# A nanobody against oxidized purine nucleoside triphosphate hydrolase

The target is oxidized purine nucleoside triphosphate hydrolase from the Parcubacteria group.

Target sequence: MRKVLTLCLAIQDGRLLLGMKKRGFGARWWNGFGGKIEEGETIEEAAKRETQEECGIVIRSMEGVGIHEFRFDSKPEEILEVHVFRVDTFEGEPIETEEMRPQWFVFAEIPYDTMWPDDRYWIPLFLAGKKFRTKFLFGAGDVILEKEILEVENLTMDG

Starting nanobody, numbered sequentially rather than by an antibody scheme: QVQLVESGGGLVQPGGSLRLSCAASGFILKDFAVNWYRQVPGQGLEWVTSINTKSLTSYADSVKGRFTVSRDNPKSTVSLQMNSLKPEDTGVYYCMADSGRNIFDHHWGQGTQVTVSS

Predicted complex (target, then binder):
């Protein structure tokens, strides 16, 4: 089975926008904004909807910059595919919601130790304006068992 | 068999206290975050609190300062101490174990009833 998720990250004035998650596994951790795709929704529509729901900003333009493939040693047939977008322009100010408390971080202060364990391996490419494809194999407790991080020129759906 | 079982619910007067327990069997709880939700009559499922794998906690605004979540990984349990209970806290309380990146490996309990009335 393959499930597709979205993840949006905004950069403004040399800072990265993250949200502190209030719920679930990542509660008290920092992350970008995104989630599952609803029935009848495109990936892009889901990315915009989730971002507005989670922090209130309205994305005007964004670009797909990365695709993660996550696999799990306990369920090797299951694949999580995450589409990463760089938010280029948006309207509104980030606001705290029931899901997230947003905050801007200068790049040197990005709190990797309180983020998903894979983030330290790909966010530097994102901040450098690169496009990427990744594969991660996770074991129990989100231990990274294997990783592959490829910088690419484009993110075509077939390639 | 993988199970989460809640216990400790019951009838209590306003201002009283209850301690809920969520016991895991058939999987290693320390690798999971644990979330408490409640089904309040006339309302949908409401998030109450979460405790992550590093024992960091978060709480809904409606319960901050009154509820405390904790975990005991050697005993495969999570506890929810509920103090200063109000009638609006009445509902069925569910725990849910959340595996993190592996969204395919979530486990729900069957729920325990909490009733706050005079």
């Amino acid at each position: 089975m393959r499930k597709v998720l979205t993840l949006c990250l905004a950069i403004q004035d040399g800072r990265l926008l993250l949200g502190m998650k209030k719920r679930g596994f990542g509660a008290r951790w920092w992350n970008g904004f995104g989630g599952k795709i609803e029935e009848g929704e495109t990936i892009e529509e889901a990315a915009k909807r989730e971002t507005q729901e989670e922090c209130g900003i309205v994305i005007r333009s964004m670009e797909g910059v990365g695709i993660h493939e996550f696999r799990f040693d306990s369920k090797p047939e299951e694949i999580l595919e995450v589409h990463v977008f760089r938010v280029d322009t948006f309207e509104g100010e980030p606001i705290e919601t029931e899901e997230m408390r947003p905050q801007w971080f200068v790049f040197a202060e990005i709190p990797y130790d309180t983020m998903w364990p894979d983030d330290r391996y790909w966010i530097p490419l994102f901040l450098a304006g690169k496009k990427f494809r990744t594969k991660f194999l996770f074991g129990a407790g989100d231990v990274i068992l294997e990783k592959e991080i490829l910088e690419v020129e484009n993110l075509t759906m077939d390639g | 068999q993988v199970q989460l079982v809640e216990s400790g619910g019951g009838l209590v007067q306003p201002g009283g206290s209850l301690r809920l327990s969520c016991a895991a069997s058939g999987f290693i709880l320390k690798d999971f975050a644990v979330n408490w939700y409640r089904q309040v009559p006339g309302q949908g499922l409401e998030w109450v609190t979460s405790i992550n794998t590093k024992s960091l906690t978060s709480y809904a605004d409606s319960v901050k300062g009154r509820f405390t979540v904790s975990r005991d990984n050697p005993k495969s349990t999570v506890s929810l101490q509920m103090n200063s209970l109000k009638p609006e806290d009445t509902g069925v309380y569910y725990c849910m174990a959340d595996s993190g990146r592996n969204i395919f490996d979530h486990h729900w309990g069957q729920g325990t009833q909490v009733t706050v009335s005079s």

All structures and binding outcomes here are computed predictions, not measurements.

## CDR1, CDR2 and the CDR3 loop

Do the binder substitutions N35S and D105K together leave predicted binding unchanged?

Result: No, predicted binding goes up. In CDR1, Asn35 rests against target Gly24, which the shorter serine only grazes. In CDR3, Asp105 contacts target Lys75, whereas Lys105 has no lasting partner. Binder Asp31 also loses contact with target Ala140, and binder Asn102 its hydrogen bond to target Ser74. These losses do not explain the gain, and neither substitution can be credited alone. This mutant becomes the template, the best design so far and the basis for further changes.

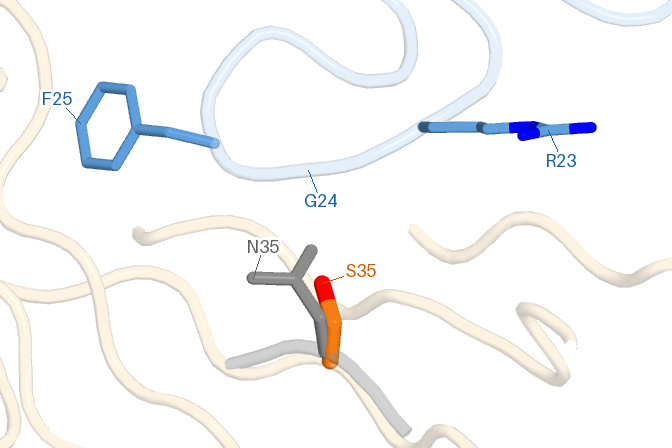
N35S, with the old side chain in gray, the new one in orange, and target Arg23, Gly24 and Phe25 in blue. Dashes in these pictures mark polar contacts in a single prediction; only those that persist from model to model count as bonds in the text.

Were the binder to carry L56K and R101L, how would it fare relative to the template?

Result: Likely far worse, with no reliable bound pose. In the template, Leu56 of CDR2 lies against target Arg28. Arg101 of CDR3 contacts target Phe70, Trp116, Phe138 and Asp142, forms salt bridges with Asp118 and Asp119, and makes a backbone hydrogen bond to Asp142. Leucine cannot supply those salt bridges, and lysine may repel Arg28, so either substitution could be responsible.

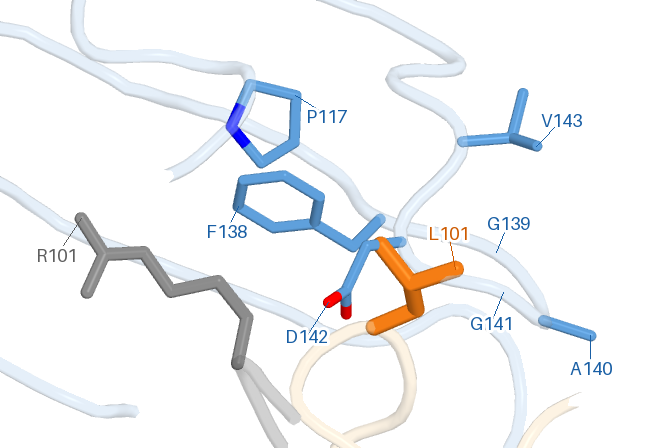
R101L laid onto the template's pose, near target Pro117, Phe138 and Asp142.

Should the mutant with S35D and S99R be considered a downgrade or an upgrade from the template?

Result: A large predicted downgrade, and its placement is uncertain. Binder Ser35 only brushes target Gly24, as Ser99 in CDR3 does target Phe25 and Asp142. Larger, charged side chains may not fit these sites, though the two effects cannot be separated.

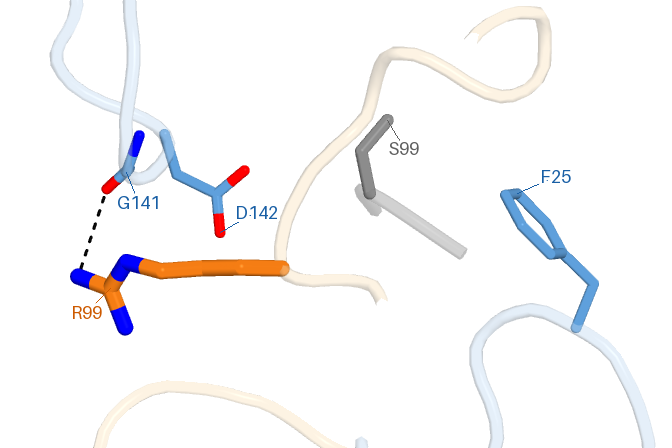
S99R with target Phe25, Gly141 and Asp142.

## Along CDR3

Would the G100I mutant be preferred over the template for engaging the target?

Result: No, the template is predicted to bind far better. Binder Gly100 lightly touches target Phe25, Trp116 and Asp142, while the mutant has no dependable pose. A branched side chain may crowd this spot or restrict a backbone shape that glycine allows.

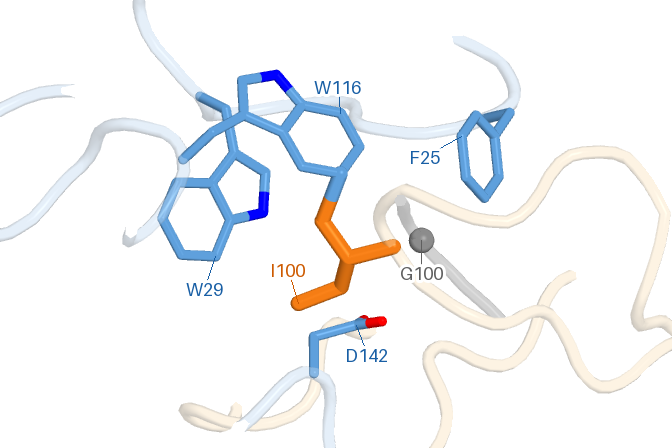
G100I with target Phe25, Trp29, Trp116 and Asp142.

Does the R101H mutant gain or lose affinity compared with the template?

Result: It loses a great deal of predicted affinity, and no convincing complex emerges. Binder Arg101 lies against the target's aromatic rings while pairing with its Asp118 and Asp119. Histidine is shorter and mostly neutral, so it probably cannot do both jobs.

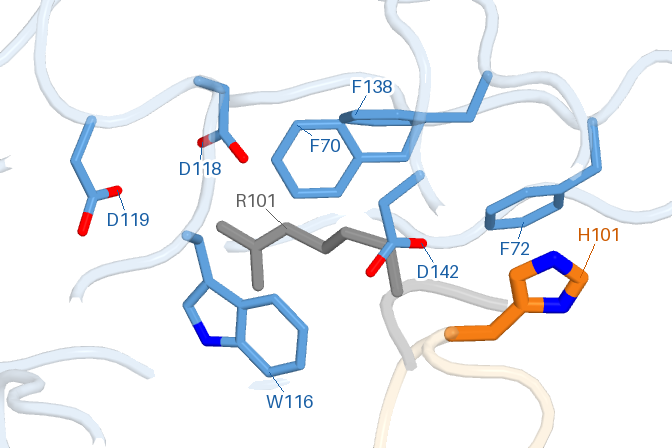
R101H laid onto the template's pose, among target Phe70, Trp116, Asp118, Asp119 and Phe138.

Does N102W raise predicted binding?

Result: It doesn't; it lowers it sharply. Binder Asn102 sits against target Phe72. Tryptophan could in principle stack on that ring, but the mutant cannot be placed with confidence, which suggests too little room for so large a side chain.

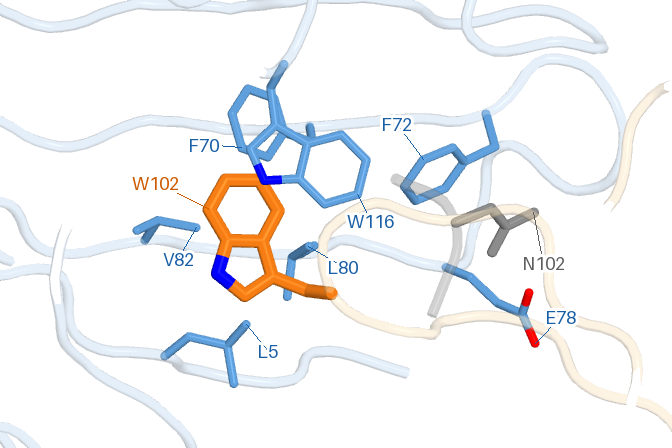
N102W laid onto the template's pose, near target Phe70, Phe72 and Leu80.

Does F104E leave predicted binding unchanged?

Result: No, predicted binding falls steeply, leaving no trustworthy pose. Binder Phe104 nestles among target Met1, Lys3, Phe72, Glu78, Ile79 and Leu80. Glutamate removes a broad nonpolar surface and would bring negative charge near Glu78, both plausible costs.

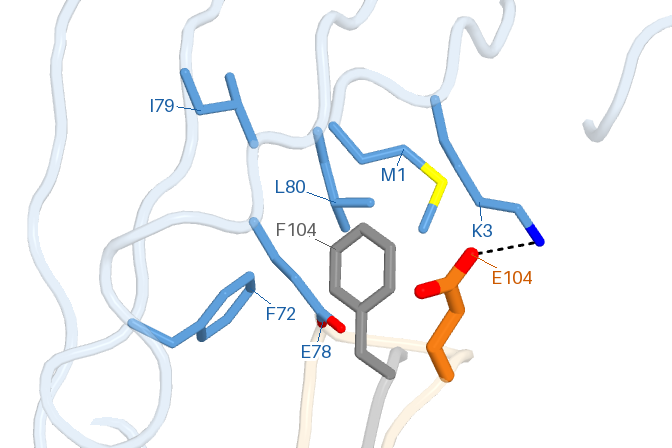
F104E with target Met1, Lys3, Phe72, Glu78, Ile79 and Leu80.

Were the binder to carry S99W, how would it compare with the template?

Result: It is expected to bind much worse. Binder Ser99 makes only glancing contact with target Phe25 and Asp142, and tryptophan yields no clear binding arrangement. Light contact need not mean spare room: bulk here may disturb the loop itself.

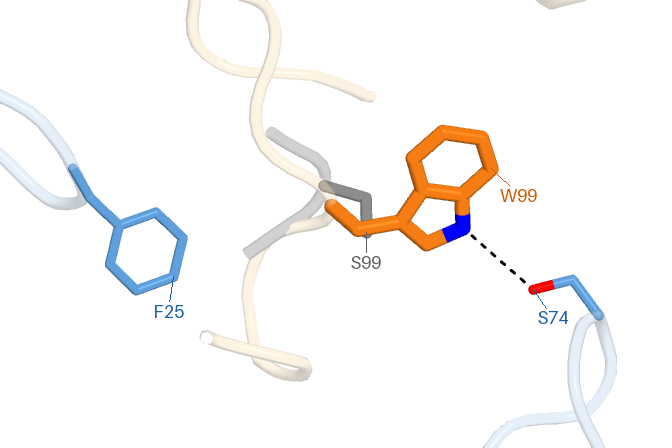
S99W with target Phe25 and Ser74.

## Around target Phe25 and the aromatic cluster

Should the N52D mutant count as a downgrade, an upgrade or a lateral move?

Result: A severe predicted downgrade, with the pose unresolved. In the template, Asn52 of CDR2 hydrogen-bonds to the backbone of target Ala27. Aspartate is similar in size, so the likely problem is its negative charge or its lack of a hydrogen-bond donor.

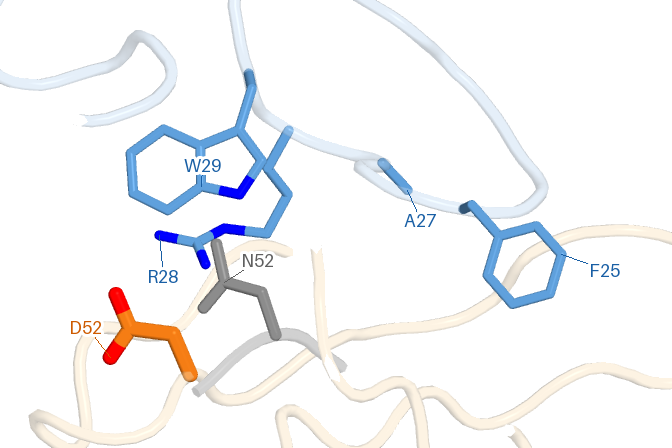
N52D with target Phe25, Ala27, Arg28 and Trp29.

Would the R101S mutant be preferred over the template?

Result: No, the template binds far better in the prediction, and the mutant finds no reliable position. Serine is small and uncharged, so it presumably gives up both the aromatic contacts and the salt bridges of binder Arg101.

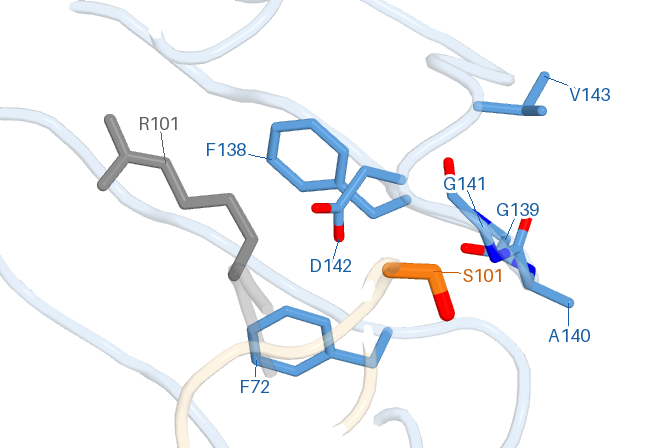
R101S laid onto the template's pose, near target Phe72, Phe138 and Asp142.

Does the S35Y mutant gain or lose affinity relative to the template?

Result: Its predicted affinity drops greatly. Binder Ser35 just reaches target Gly24, and with tyrosine the complex cannot be modelled confidently. The position probably lacks space for an aromatic ring.

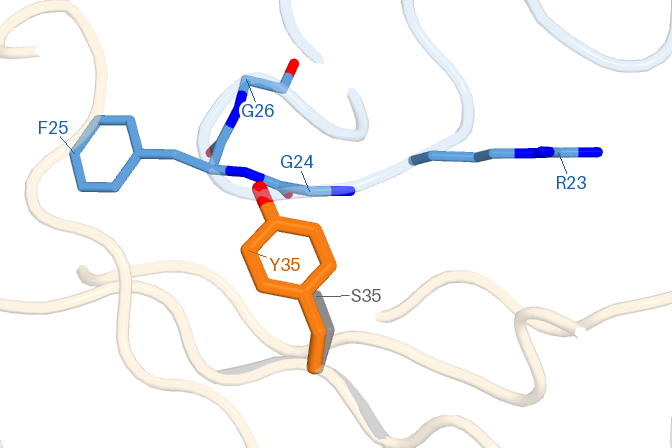
S35Y laid onto the template's pose, beside target Arg23, Gly24, Phe25 and Gly26.

Does S99A raise predicted binding?

Result: It does, by a wide margin, and this mutant becomes the template. Binder Ala99 keeps serine's faint contact with target Asp142 but not with Phe25. Binder Asp31 regains target Ala140, while binder Asp98 loses its contact with target Phe25 and its hydrogen bond to that residue's backbone. Binder Arg101 loses its salt bridge to target Asp119. The contacts do not account for the gain; a small nonpolar side chain may simply suit the loop's shape.

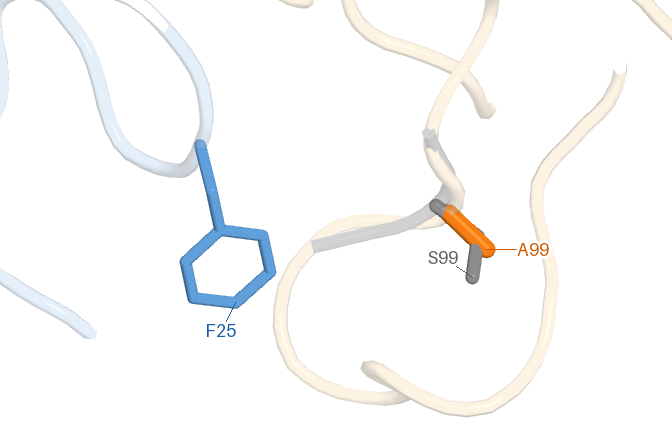
S99A with target Phe25.

## The large CDR3 side chains

Does F104Y leave predicted binding unchanged?

Result: No, predicted binding goes far down. Binder Tyr104 keeps all of phenylalanine's contacts and adds hydrogen bonds to the backbones of target Lys3 and Ile79, and binder Arg101 recovers its salt bridge to target Asp119. None of this explains the loss. Burying a polar hydroxyl may cost more than the new bonds repay.

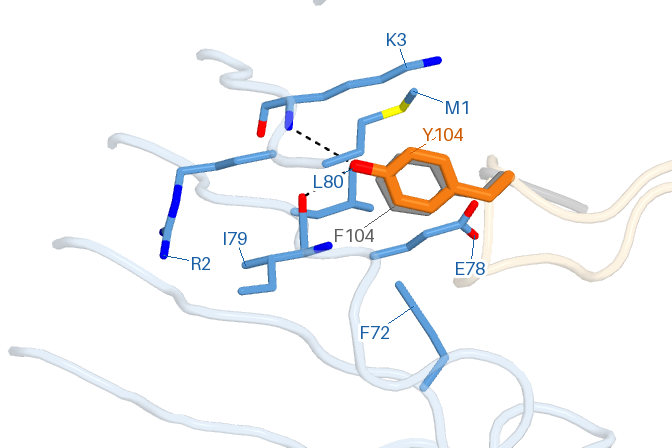
F104Y with target Lys3, Phe72, Ile79 and Leu80.

Were the binder to carry R101F, how would it fare against the target?

Result: Likely far worse than the template, with no credible pose. Binder Arg101 now contacts target Phe70, Trp116 and Phe138, pairs with Asp118 and keeps its backbone bond to Asp142. Phenylalanine could match the aromatic neighbours, but, like leucine, histidine and serine, it lacks arginine's reach and charge, which this site appears to need.

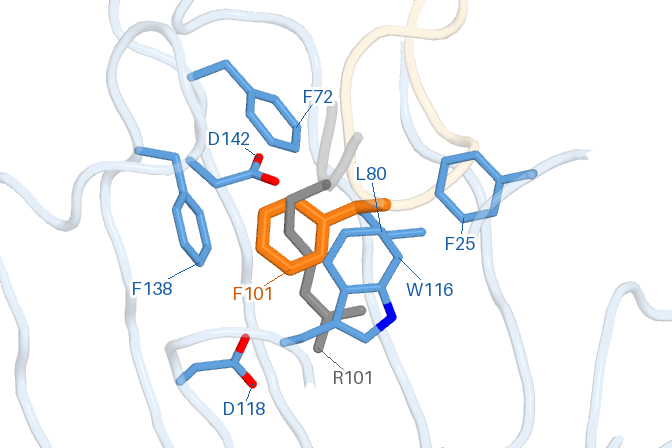
R101F laid onto the template's pose, near target Trp116, Asp118, Phe138 and Asp142.

## The CDR2 face

Is the mutant with N52E and S58Q a step down or a step up from the template?

Result: A large predicted step down. Binder Asn52, which now only skims target Ala27, Arg28 and Trp29, gives way to a glutamate that hydrogen-bonds to the backbone of target Gly26. Binder Ser58 touches target Arg28 and bonds to the Lys22 backbone, whereas Gln58 contacts Ala27 instead.

Binder Asp98 regains target Phe25, but binder Lys54 loses target Trp29 and its bond to the Asp113 backbone, and binder Thr57 loses its backbone bond to target Arg28. The longer side chains may displace CDR2, though neither can be blamed alone.

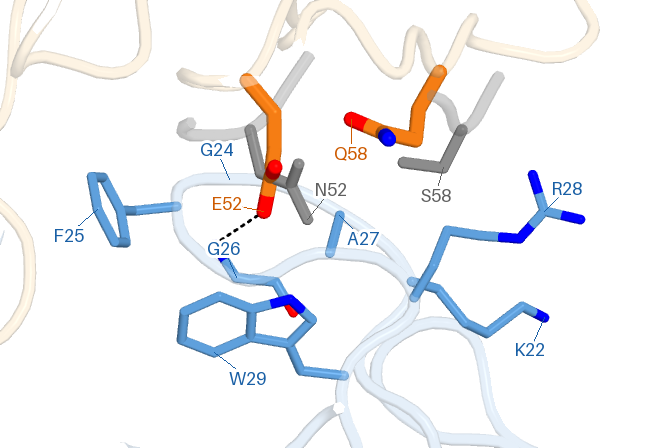
N52E and S58Q with target Lys22, Gly26, Ala27, Arg28 and Trp29.

Would the S50G mutant be preferred over the template for engaging the target?

Result: Yes, it is predicted to bind better, and the substitution is kept. Ser50 of CDR2 grazes target Gly24 and Ala27, while glycine makes no persistent contact. Binder framework residue Trp47 gains contact with target Gly24, and binder Asp98 with target Phe25, although binder Ser58 loses its bond to the target Lys22 backbone. Removing the side chain may let this target loop settle closer.

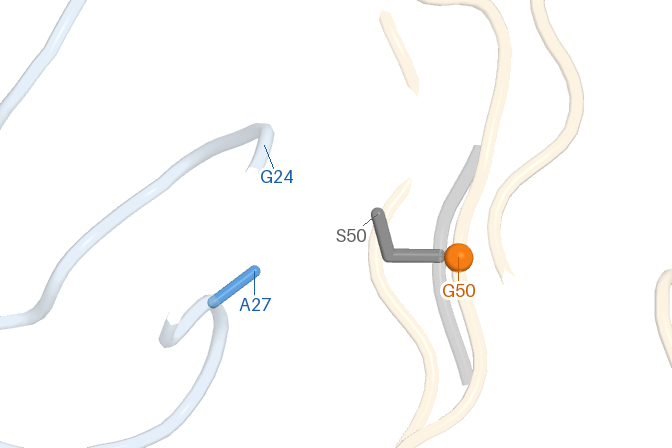
S50G with target Gly24 and Ala27.

## The whole interface

The best design carries N35S, S50G, S99A and D105K, and is predicted to bind far better than the starting nanobody, with a confidently modelled interface.

Final sequence: QVQLVESGGGLVQPGGSLRLSCAASGFILKDFAVSWYRQVPGQGLEWVTGINTKSLTSYADSVKGRFTVSRDNPKSTVSLQMNSLKPEDTGVYYCMADAGRNIFKHHWGQGTQVTVSS

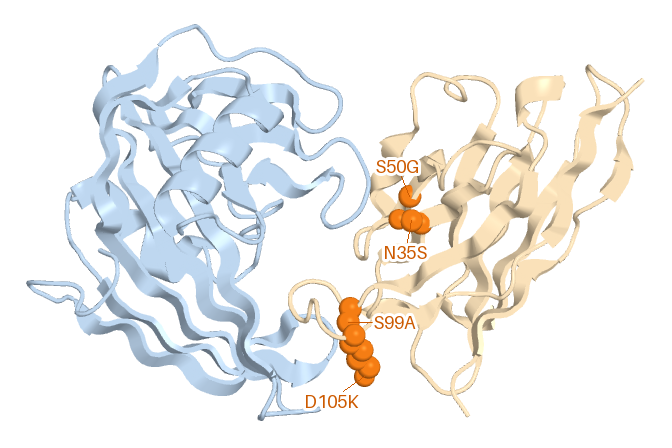
The final complex, with the target in pale blue, the binder in pale orange and the side chains that differ from the start as orange spheres.

The predictions favor a binder anchored by two CDR3 residues. Position 101 calls for arginine, which lies against target Phe70, Trp116 and Phe138 and pairs with Asp118. Position 104 calls for phenylalanine's nonpolar ring beside target Phe72, Ile79 and Leu80. Between them, binder Asn102 meets target Phe72, and binder Ile103 meets target Lys3, Phe25 and Leu80. CDR2 adds a second patch, with Asn52 and Lys54 on target Trp29, and Leu56, Thr57 and Ser58 on target Arg28.

Around these contacts, the predictions favor small binder residues: alanine at 99, glycine at 50 and 100, and serine at 35, whose benefit is seen only together with Lys105. They disfavor bulk at 35, 99, 100 and 102, negative charge at 52, and added polarity at 104, even when it brings extra hydrogen bonds.